# Nanobody edits against an Erythrobacteraceae STAS/SEC14 domain-containing protein

The binder covers a surface of helices and adjoining loops on its target, a STAS/SEC14 domain-containing protein from Erythrobacteraceae. There, exposed leucine, methionine and valine side chains lie among polar and charged ones. All structures and binding effects described here are computed, not measured.

Target sequence: MQTLAPTFSVVPDLKRNEVFFTASGLWDAQVLADFSRELLARAKPFYSAGIKMRVLGDLTGFVTQTREIAEGIRLVVNESARLGVVRTAIVSDSKLAEMQYKRINDGINLEVFANRAEALAWLRSA

Starting nanobody: QVQLQESGGGLVQAGGSLRLSCAASGNTEYVDILGWYRQAPGKEREFVAAIDIVGGPKYADSVKGRFTISRDNAKNTVYLQMNSLKPEDTAVYYCASDERPYWGQGTQVTVSS

Structure prediction before any mutation:
Amino acid sequence: MQTLAPTFSVVPDLKRNEVFFTASGLWDAQVLADFSRELLARAKPFYSAGIKMRVLGDLTGFVTQTREIAEGIRLVVNESARLGVVRTAIVSDSKLAEMQYKRINDGINLEVFANRAEALAWLRSA
Amino acid sequence: QVQLQESGGGLVQAGGSLRLSCAASGNTEYVDILGWYRQAPGKEREFVAAIDIVGGPKYADSVKGRFTISRDNAKNTVYLQMNSLKPEDTAVYYCASDERPYWGQGTQVTVSS
């Protein structure tokens, strides 16, 4: 049985100028706000110094979100781009969630992959 | 919570057509994506087609050019027009709003040679 319990984590890699996050389940506004706050806090060493960064997001277990939450995610991703995120690789195990995620992030330098190895190879190729 | 009801399955000869419907009800103001998966006996469910609320369809390679998905947002209903059906399209077709545990009961499509 696939759980819809929301989870996330955010881990920066200061040596590689990368931020790795995970997200799963079905989110509500509070979880989105908590994630946004954590993402900003963990990326602060990069954007406070004007350092460009790359992001790897692992969305294994992340389902399609309500339109409200999907719009909120769009705003977070657009703000991240303004703060210096130049490339984002996403790992997804759901075609429907992938479709939603790509639509709401149209115009962002973001690609979706079925596995982490391909995502990392692409993320680090530039 | 969203309830999904499939209809339109049946038996058809190869080369024929069927139109499947999936009506969503309940808490539908948040339904963004609706799509179809299918499962043949002894195989895993596989993606067929999906469409978002703004009309952006996506298809599996095996059905491109033969299947067309469309959506009536006023009715919260999606339609799958299946043309040029092949025996390998035989499966139970499931409507889904995501990979959450609620799938419809499925509708059987059988394509005879």

Numbering is sequential along each chain and follows no antibody scheme. Residues belong to the binder unless labelled as the target's. The parent is the best design so far, initially the starting nanobody.

## Design 1

The edits are K to F at position 58 and R to S at position 100. K58 forms a salt bridge with target E98 and rests on target M99, while R100 lies against target V63.

The variant is predicted to bind far less tightly than the parent. It has no reliable pose, so the loss of charge pairing and packing is only a possible cause.

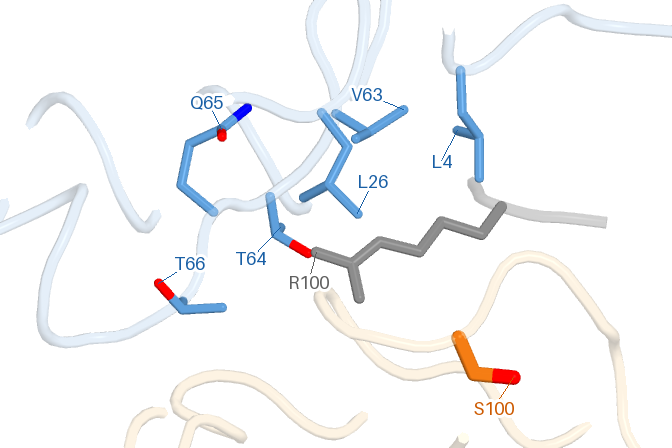
R to S at position 100, overlaid on the parent's pose near target V63 and T64, with the old side chain gray, the new one orange and target residues blue. Throughout, dashed lines are the polar contacts of just the one model drawn; a bond that most other predictions lack is treated as absent in the text.

## Design 2

T to V at position 28 accompanies A to L at position 50. T28 grazes target R67, and A50 sits against target M99.

Computed affinity falls far below the parent's. The binder cannot be placed confidently, but leucine may be too large to fit beside the methionine.

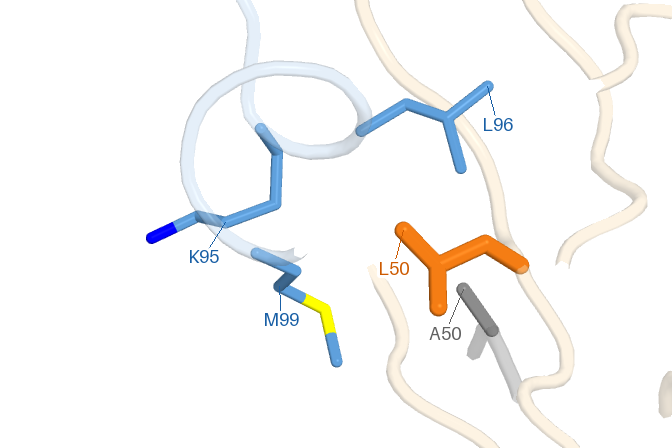
A to L at position 50, with target K95, L96 and M99.

## Design 3

The edits are T to Q at position 28, D to N at 32, I to F at 33 and G to P at 56. D32 contacts target R67, hydrogen-bonds to target Q100 and pairs with target R103. I33 covers target L96, M99 and Q100, whereas T28 and G56 make only glancing contacts.

In silico, affinity declines steeply, and no dependable pose emerges. Removing the charge at 32 or crowding the helix at 33 could be responsible.

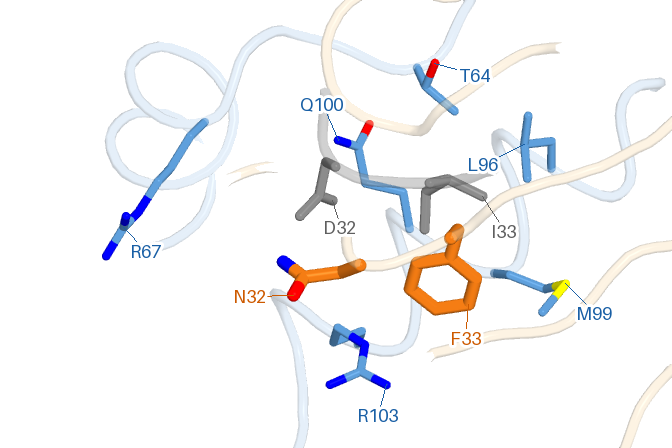
I to F at position 33 and D to N at 32, with target L96, M99, Q100 and R103.

## Design 4

In CDR3, A to M at position 96 joins D to Y at position 98. A96 skims target L96, and D98 rests on target T64.

The complex is expected to be much looser than the parent's. Its geometry is uncertain, although methionine may lack room where alanine fits.

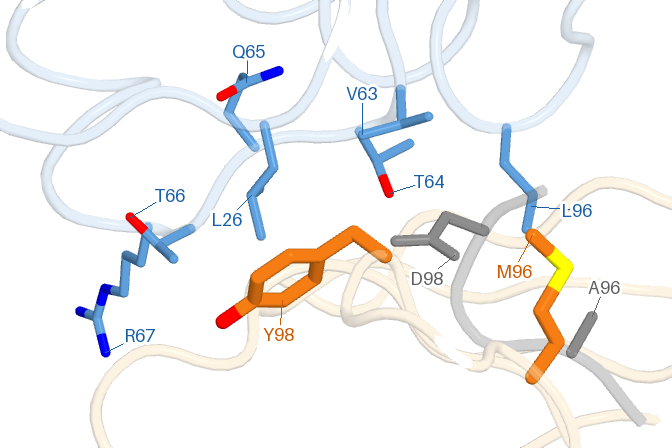
D to Y at position 98 and A to M at 96, with target V63, T64 and L96.

## Design 5

The edits are Y to F at position 30, G to P at 56, P to I at 57 and D to E at 98. Y30 meets target T66, D98 meets target T64, G56 brushes target M99, and P57 has no lasting contact.

The predicted result is that binding deteriorates. No clear pose explains this, but moving the proline may distort CDR2.

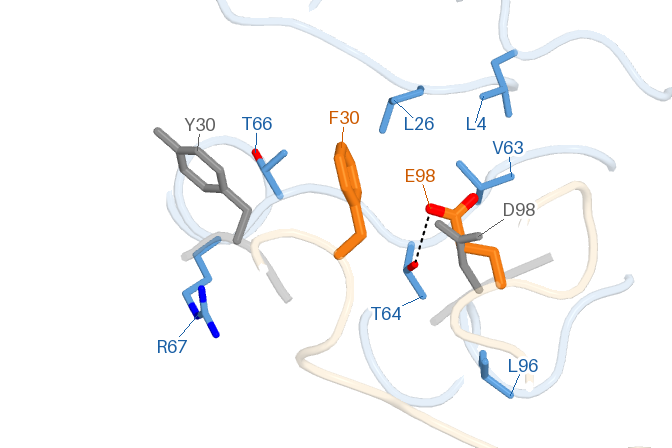
D to E at position 98 and Y to F at 30, with target T64 and T66.

## Design 6

This design combines T to R at position 28, I to W at 51, I to Y at 53 and D to Y at 98. I53 and, faintly, T28 touch target R67. I51 grazes target M99, and D98 lies on target T64.

The edits are predicted to leave binding about unchanged, so the parent stays. Y53 still meets target R67, Y98 spreads over target L26, V63 and T64, and R100 loses target V63. These gains and losses may cancel. Tolerance of Y98 here points toward M96 as the problem in design 4.

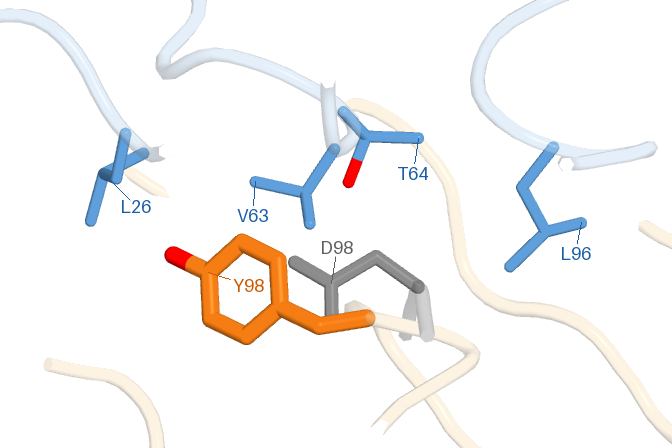
D to Y at position 98, with target L26, V63 and T64.

## Design 7

The edits are D to E at position 32, I to T at 51, G to Q at 56 and S to N at 97. D32 engages target R67, Q100 and R103, while I51 and G56 skim target M99. S97 makes a backbone hydrogen bond with target T64.

The modelled variant binds less tightly than the parent and has no trustworthy pose. Glutamate keeps the charge, so side-chain length may also matter at 32.

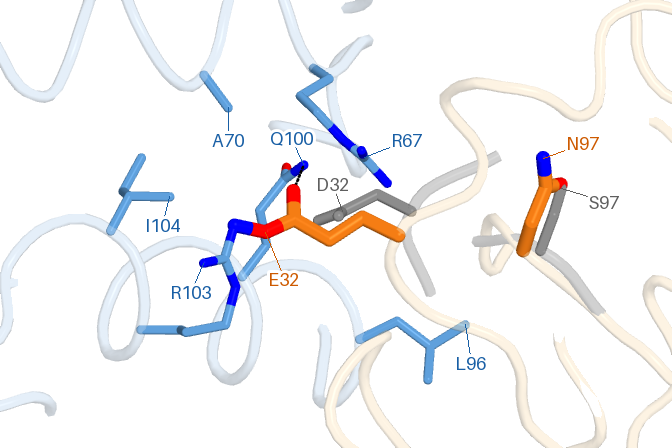
D to E at position 32 and S to N at 97, with target R67, Q100 and R103.

## Design 8

D to G at position 98 accompanies E to G at position 99. D98 touches target T64, and E99 has no consistent partner.

Predicted affinity roughly matches that of the parent, which is retained. Both glycines brush target L96 and F47 settles against it, while R100 leaves target V63. Neither acid seems essential in this parent.

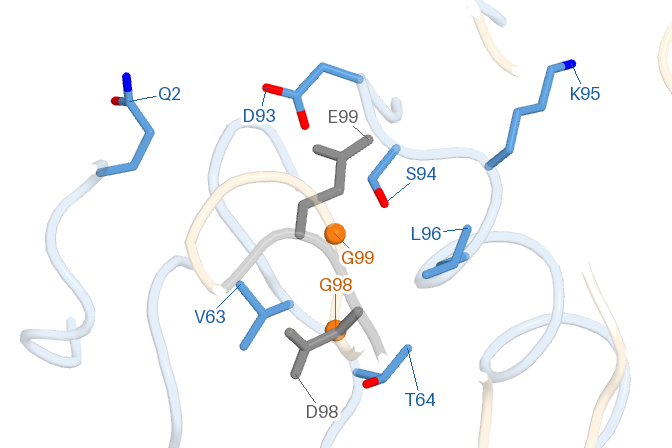
D to G at position 98 and E to G at 99, with target T64 and L96.

## Design 9

The edits are I to S at position 53, P to T at 57, E to D at 99 and R to Y at 100. I53 contacts target R67 and R100 contacts target V63, while the other two lack stable partners.

In silico, affinity is about level, and the parent stands. D99 hydrogen-bonds to target S94 and the backbone of target K95, and Y100 reaches target Q2 and V63. The contacts do not explain the absence of a gain.

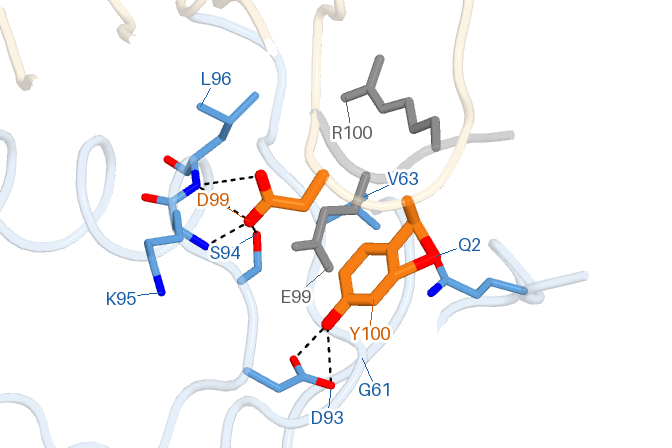
R to Y at position 100 and E to D at 99, with target Q2, V63, S94 and K95.

## Design 10

This design carries Y to H at position 30, D to E at 52, K to L at 58 and R to S at 100. Y30 and R100 rest on target T66 and V63, respectively, and D52 and K58 pair with target R103 and E98.

The complex is expected to be far looser than the parent's. Its pose is unresolved, but both salt bridges may be disrupted.

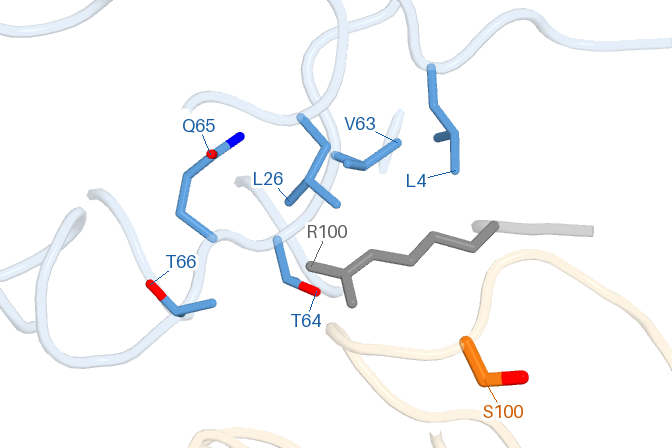
R to S at position 100, overlaid on the parent's pose near target V63 and T66.

## Design 11

The edits are A to P at position 50, which faces target M99, and R to Y at position 100, which faces target V63.

They are predicted to make a much poorer binder, with no reliable placement. Since design 9 tolerates Y100, proline is the likelier cause, perhaps by disturbing its β-strand.

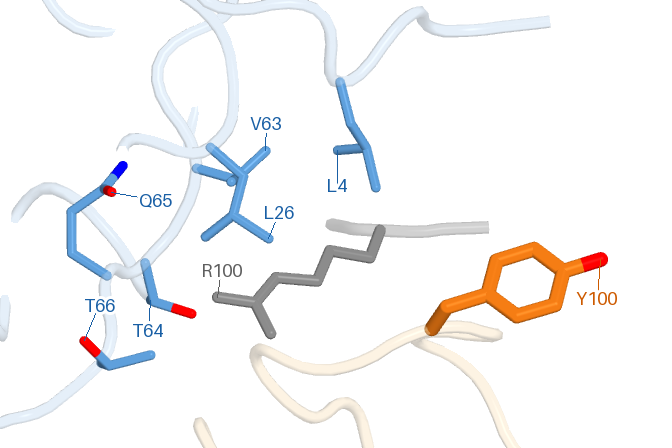
R to Y at position 100, overlaid on the parent's pose near target L4 and V63.

## Design 12

I to V at position 33 joins P to I at position 101. I33 covers target L96, M99 and Q100, and P101 just reaches target L4.

The variant is predicted to bind more tightly and becomes the parent. V33 keeps the same partners, I101 packs against target L4 and V63, and D98 gains a hydrogen bond to the backbone of target T64. Added nonpolar contact plausibly helps, though neither edit is tested alone.

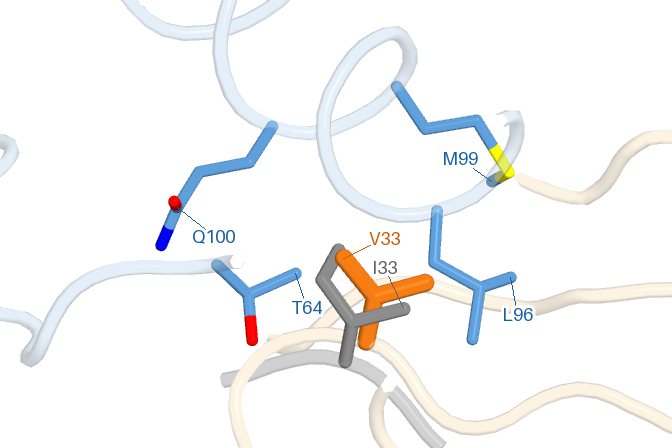
I to V at position 33, with target L96, M99 and Q100.

## Design 13

The edits are S to L at position 97 and D to N at position 98. Both old residues hydrogen-bond with target T64, and D98 also touches target V63.

Computed affinity increases, and this design becomes the parent. L97 keeps the backbone bond, while N98 stays against target V63 but loses its hydrogen bond. Neighbouring residues also shed contacts, leaving the gain unexplained.

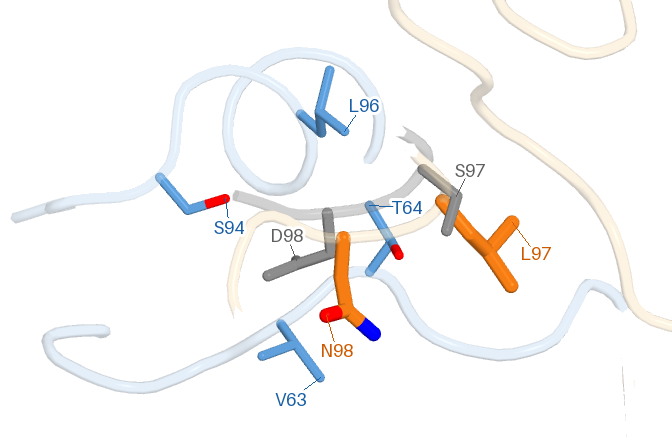
D to N at position 98 and S to L at 97, with target V63 and T64.

## Design 14

The edits are Y to I at position 30, V to I at 31, I to S at 53 and R to P at 100. Y30 lies on target T66, V31 and I53 engage target R67, and R100 meets target V63.

In silico, affinity declines relative to the parent. The first three positions keep their partners, but P100 has none, V33 loses target M99, and the bond to target T64 passes from L97 to N98. Proline may reshape CDR3 unfavorably.

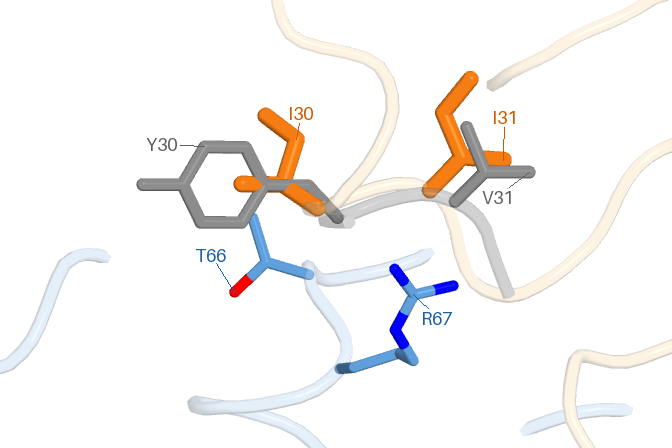
Y to I at position 30 and V to I at 31, with target T66 and R67.

## Design 15

This design combines G to I at position 35, A to E at 50, K to W at 58 and N to V at 98. G35 grazes target L96, A50 and K58 touch target M99, and N98 touches target V63. K58 also lies along target K95.

The modelled complex is much looser than the parent's, and its arrangement is uncertain. Larger side chains at 35, 50 and 58 may crowd the target helix.

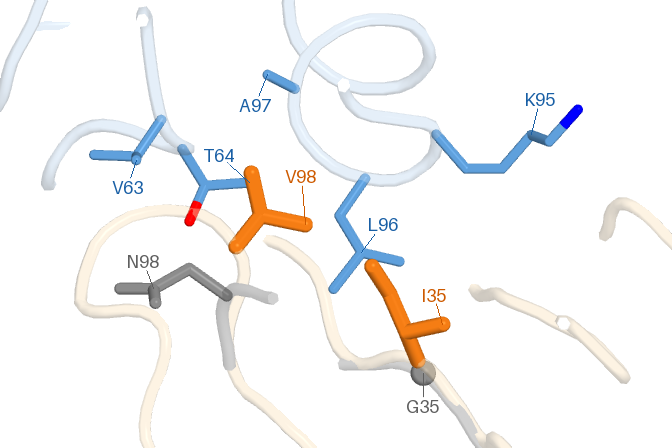
N to V at position 98 and G to I at 35, overlaid on the parent's pose near target V63 and L96.

## Design 16

The edits are A to P at position 50, I to L at 53, E to R at 99 and I to T at 101. A50, I53 and I101 contact target M99, R67 and L4, respectively. E99 hydrogen-bonds to target S94 and the backbone of target K95 and L96.

Predicted binding deteriorates sharply, with no convincing pose. P50 is again suspect, and arginine probably cannot replace an acid that accepts hydrogen bonds at the start of a helix.

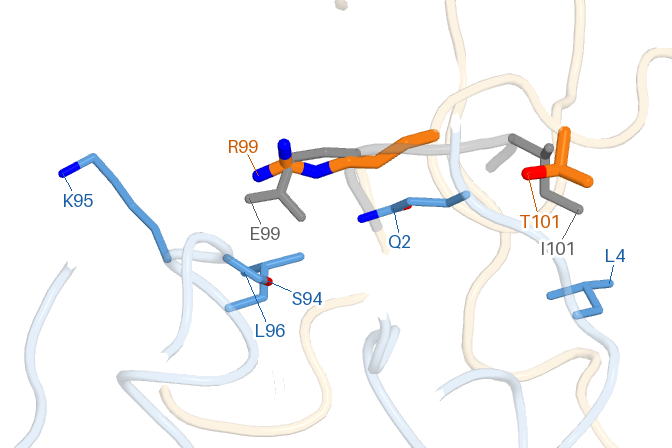
E to R at position 99 and I to T at 101, with target L4, S94, K95 and L96.

## Design 17

The edits are E to D at position 29, V to L at 31, G to S at 56 and P to T at 57. E29 skims target R67, with which V31 makes a backbone hydrogen bond. G56 brushes target M99, and P57 has no regular partner.

The edits are predicted to make a better binder and are kept. D29 rests on target T66 and bonds backbone to backbone with target R67, which L31 now only grazes. S56 and T57 lightly touch target M99. A better-seated CDR1 may outweigh repulsion between D29 and nearby target E68.

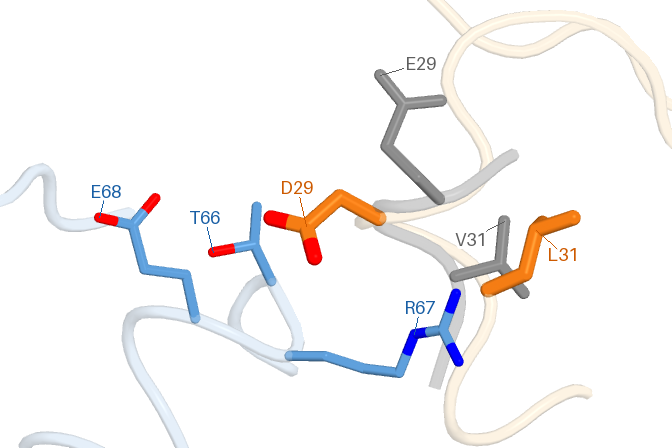
E to D at position 29 and V to L at 31, with target T66, R67 and E68.

## What the target wants from a binder

Design 17, which inherits the edits of designs 12 and 13, is the best overall. It is predicted to bind far better than the starting nanobody, with moderate confidence in the interface.

Final sequence: QVQLQESGGGLVQAGGSLRLSCAASGNTDYLDVLGWYRQAPGKEREFVAAIDIVGSTKYADSVKGRFTISRDNAKNTVYLQMNSLKPEDTAVYYCALNERIYWGQGTQVTVSS

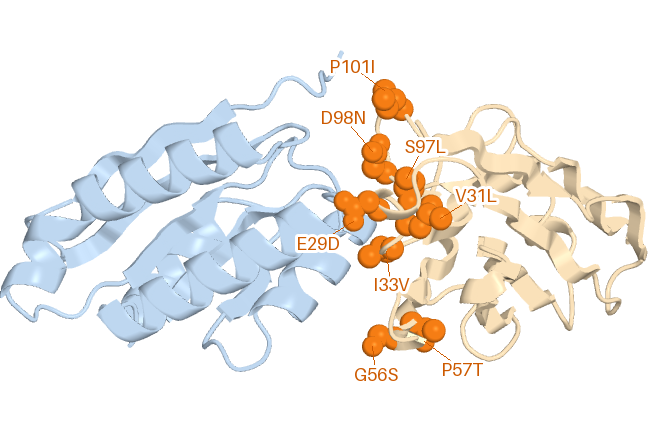
The final complex, with the target pale blue, the binder pale orange and side chains that differ from the start as orange spheres.

The predictions favor compact nonpolar residues, V33 and A50, against the helix bearing target L96 and M99, flanked by aromatic Y37 and F47 and the long side chain of K58. They favor aspartates at 32 and 52 for target R103, and an acid at 99 near target S94. Backbone bonds anchor CDR1 to target R67 and position 97 to target T64, while Y30 covers target L26 and T66. N98, R100 and I101 cover the patch around target L4 and V63, and R100 also pairs with target D93.

Because every edit is tested alongside others, advice on single positions remains an inference. With that caveat, the predictions favor avoiding bulk or proline at 50, hydrophobic replacements for K58, substitution of Y30 or D32, arginine at 99, and serine or proline at 100.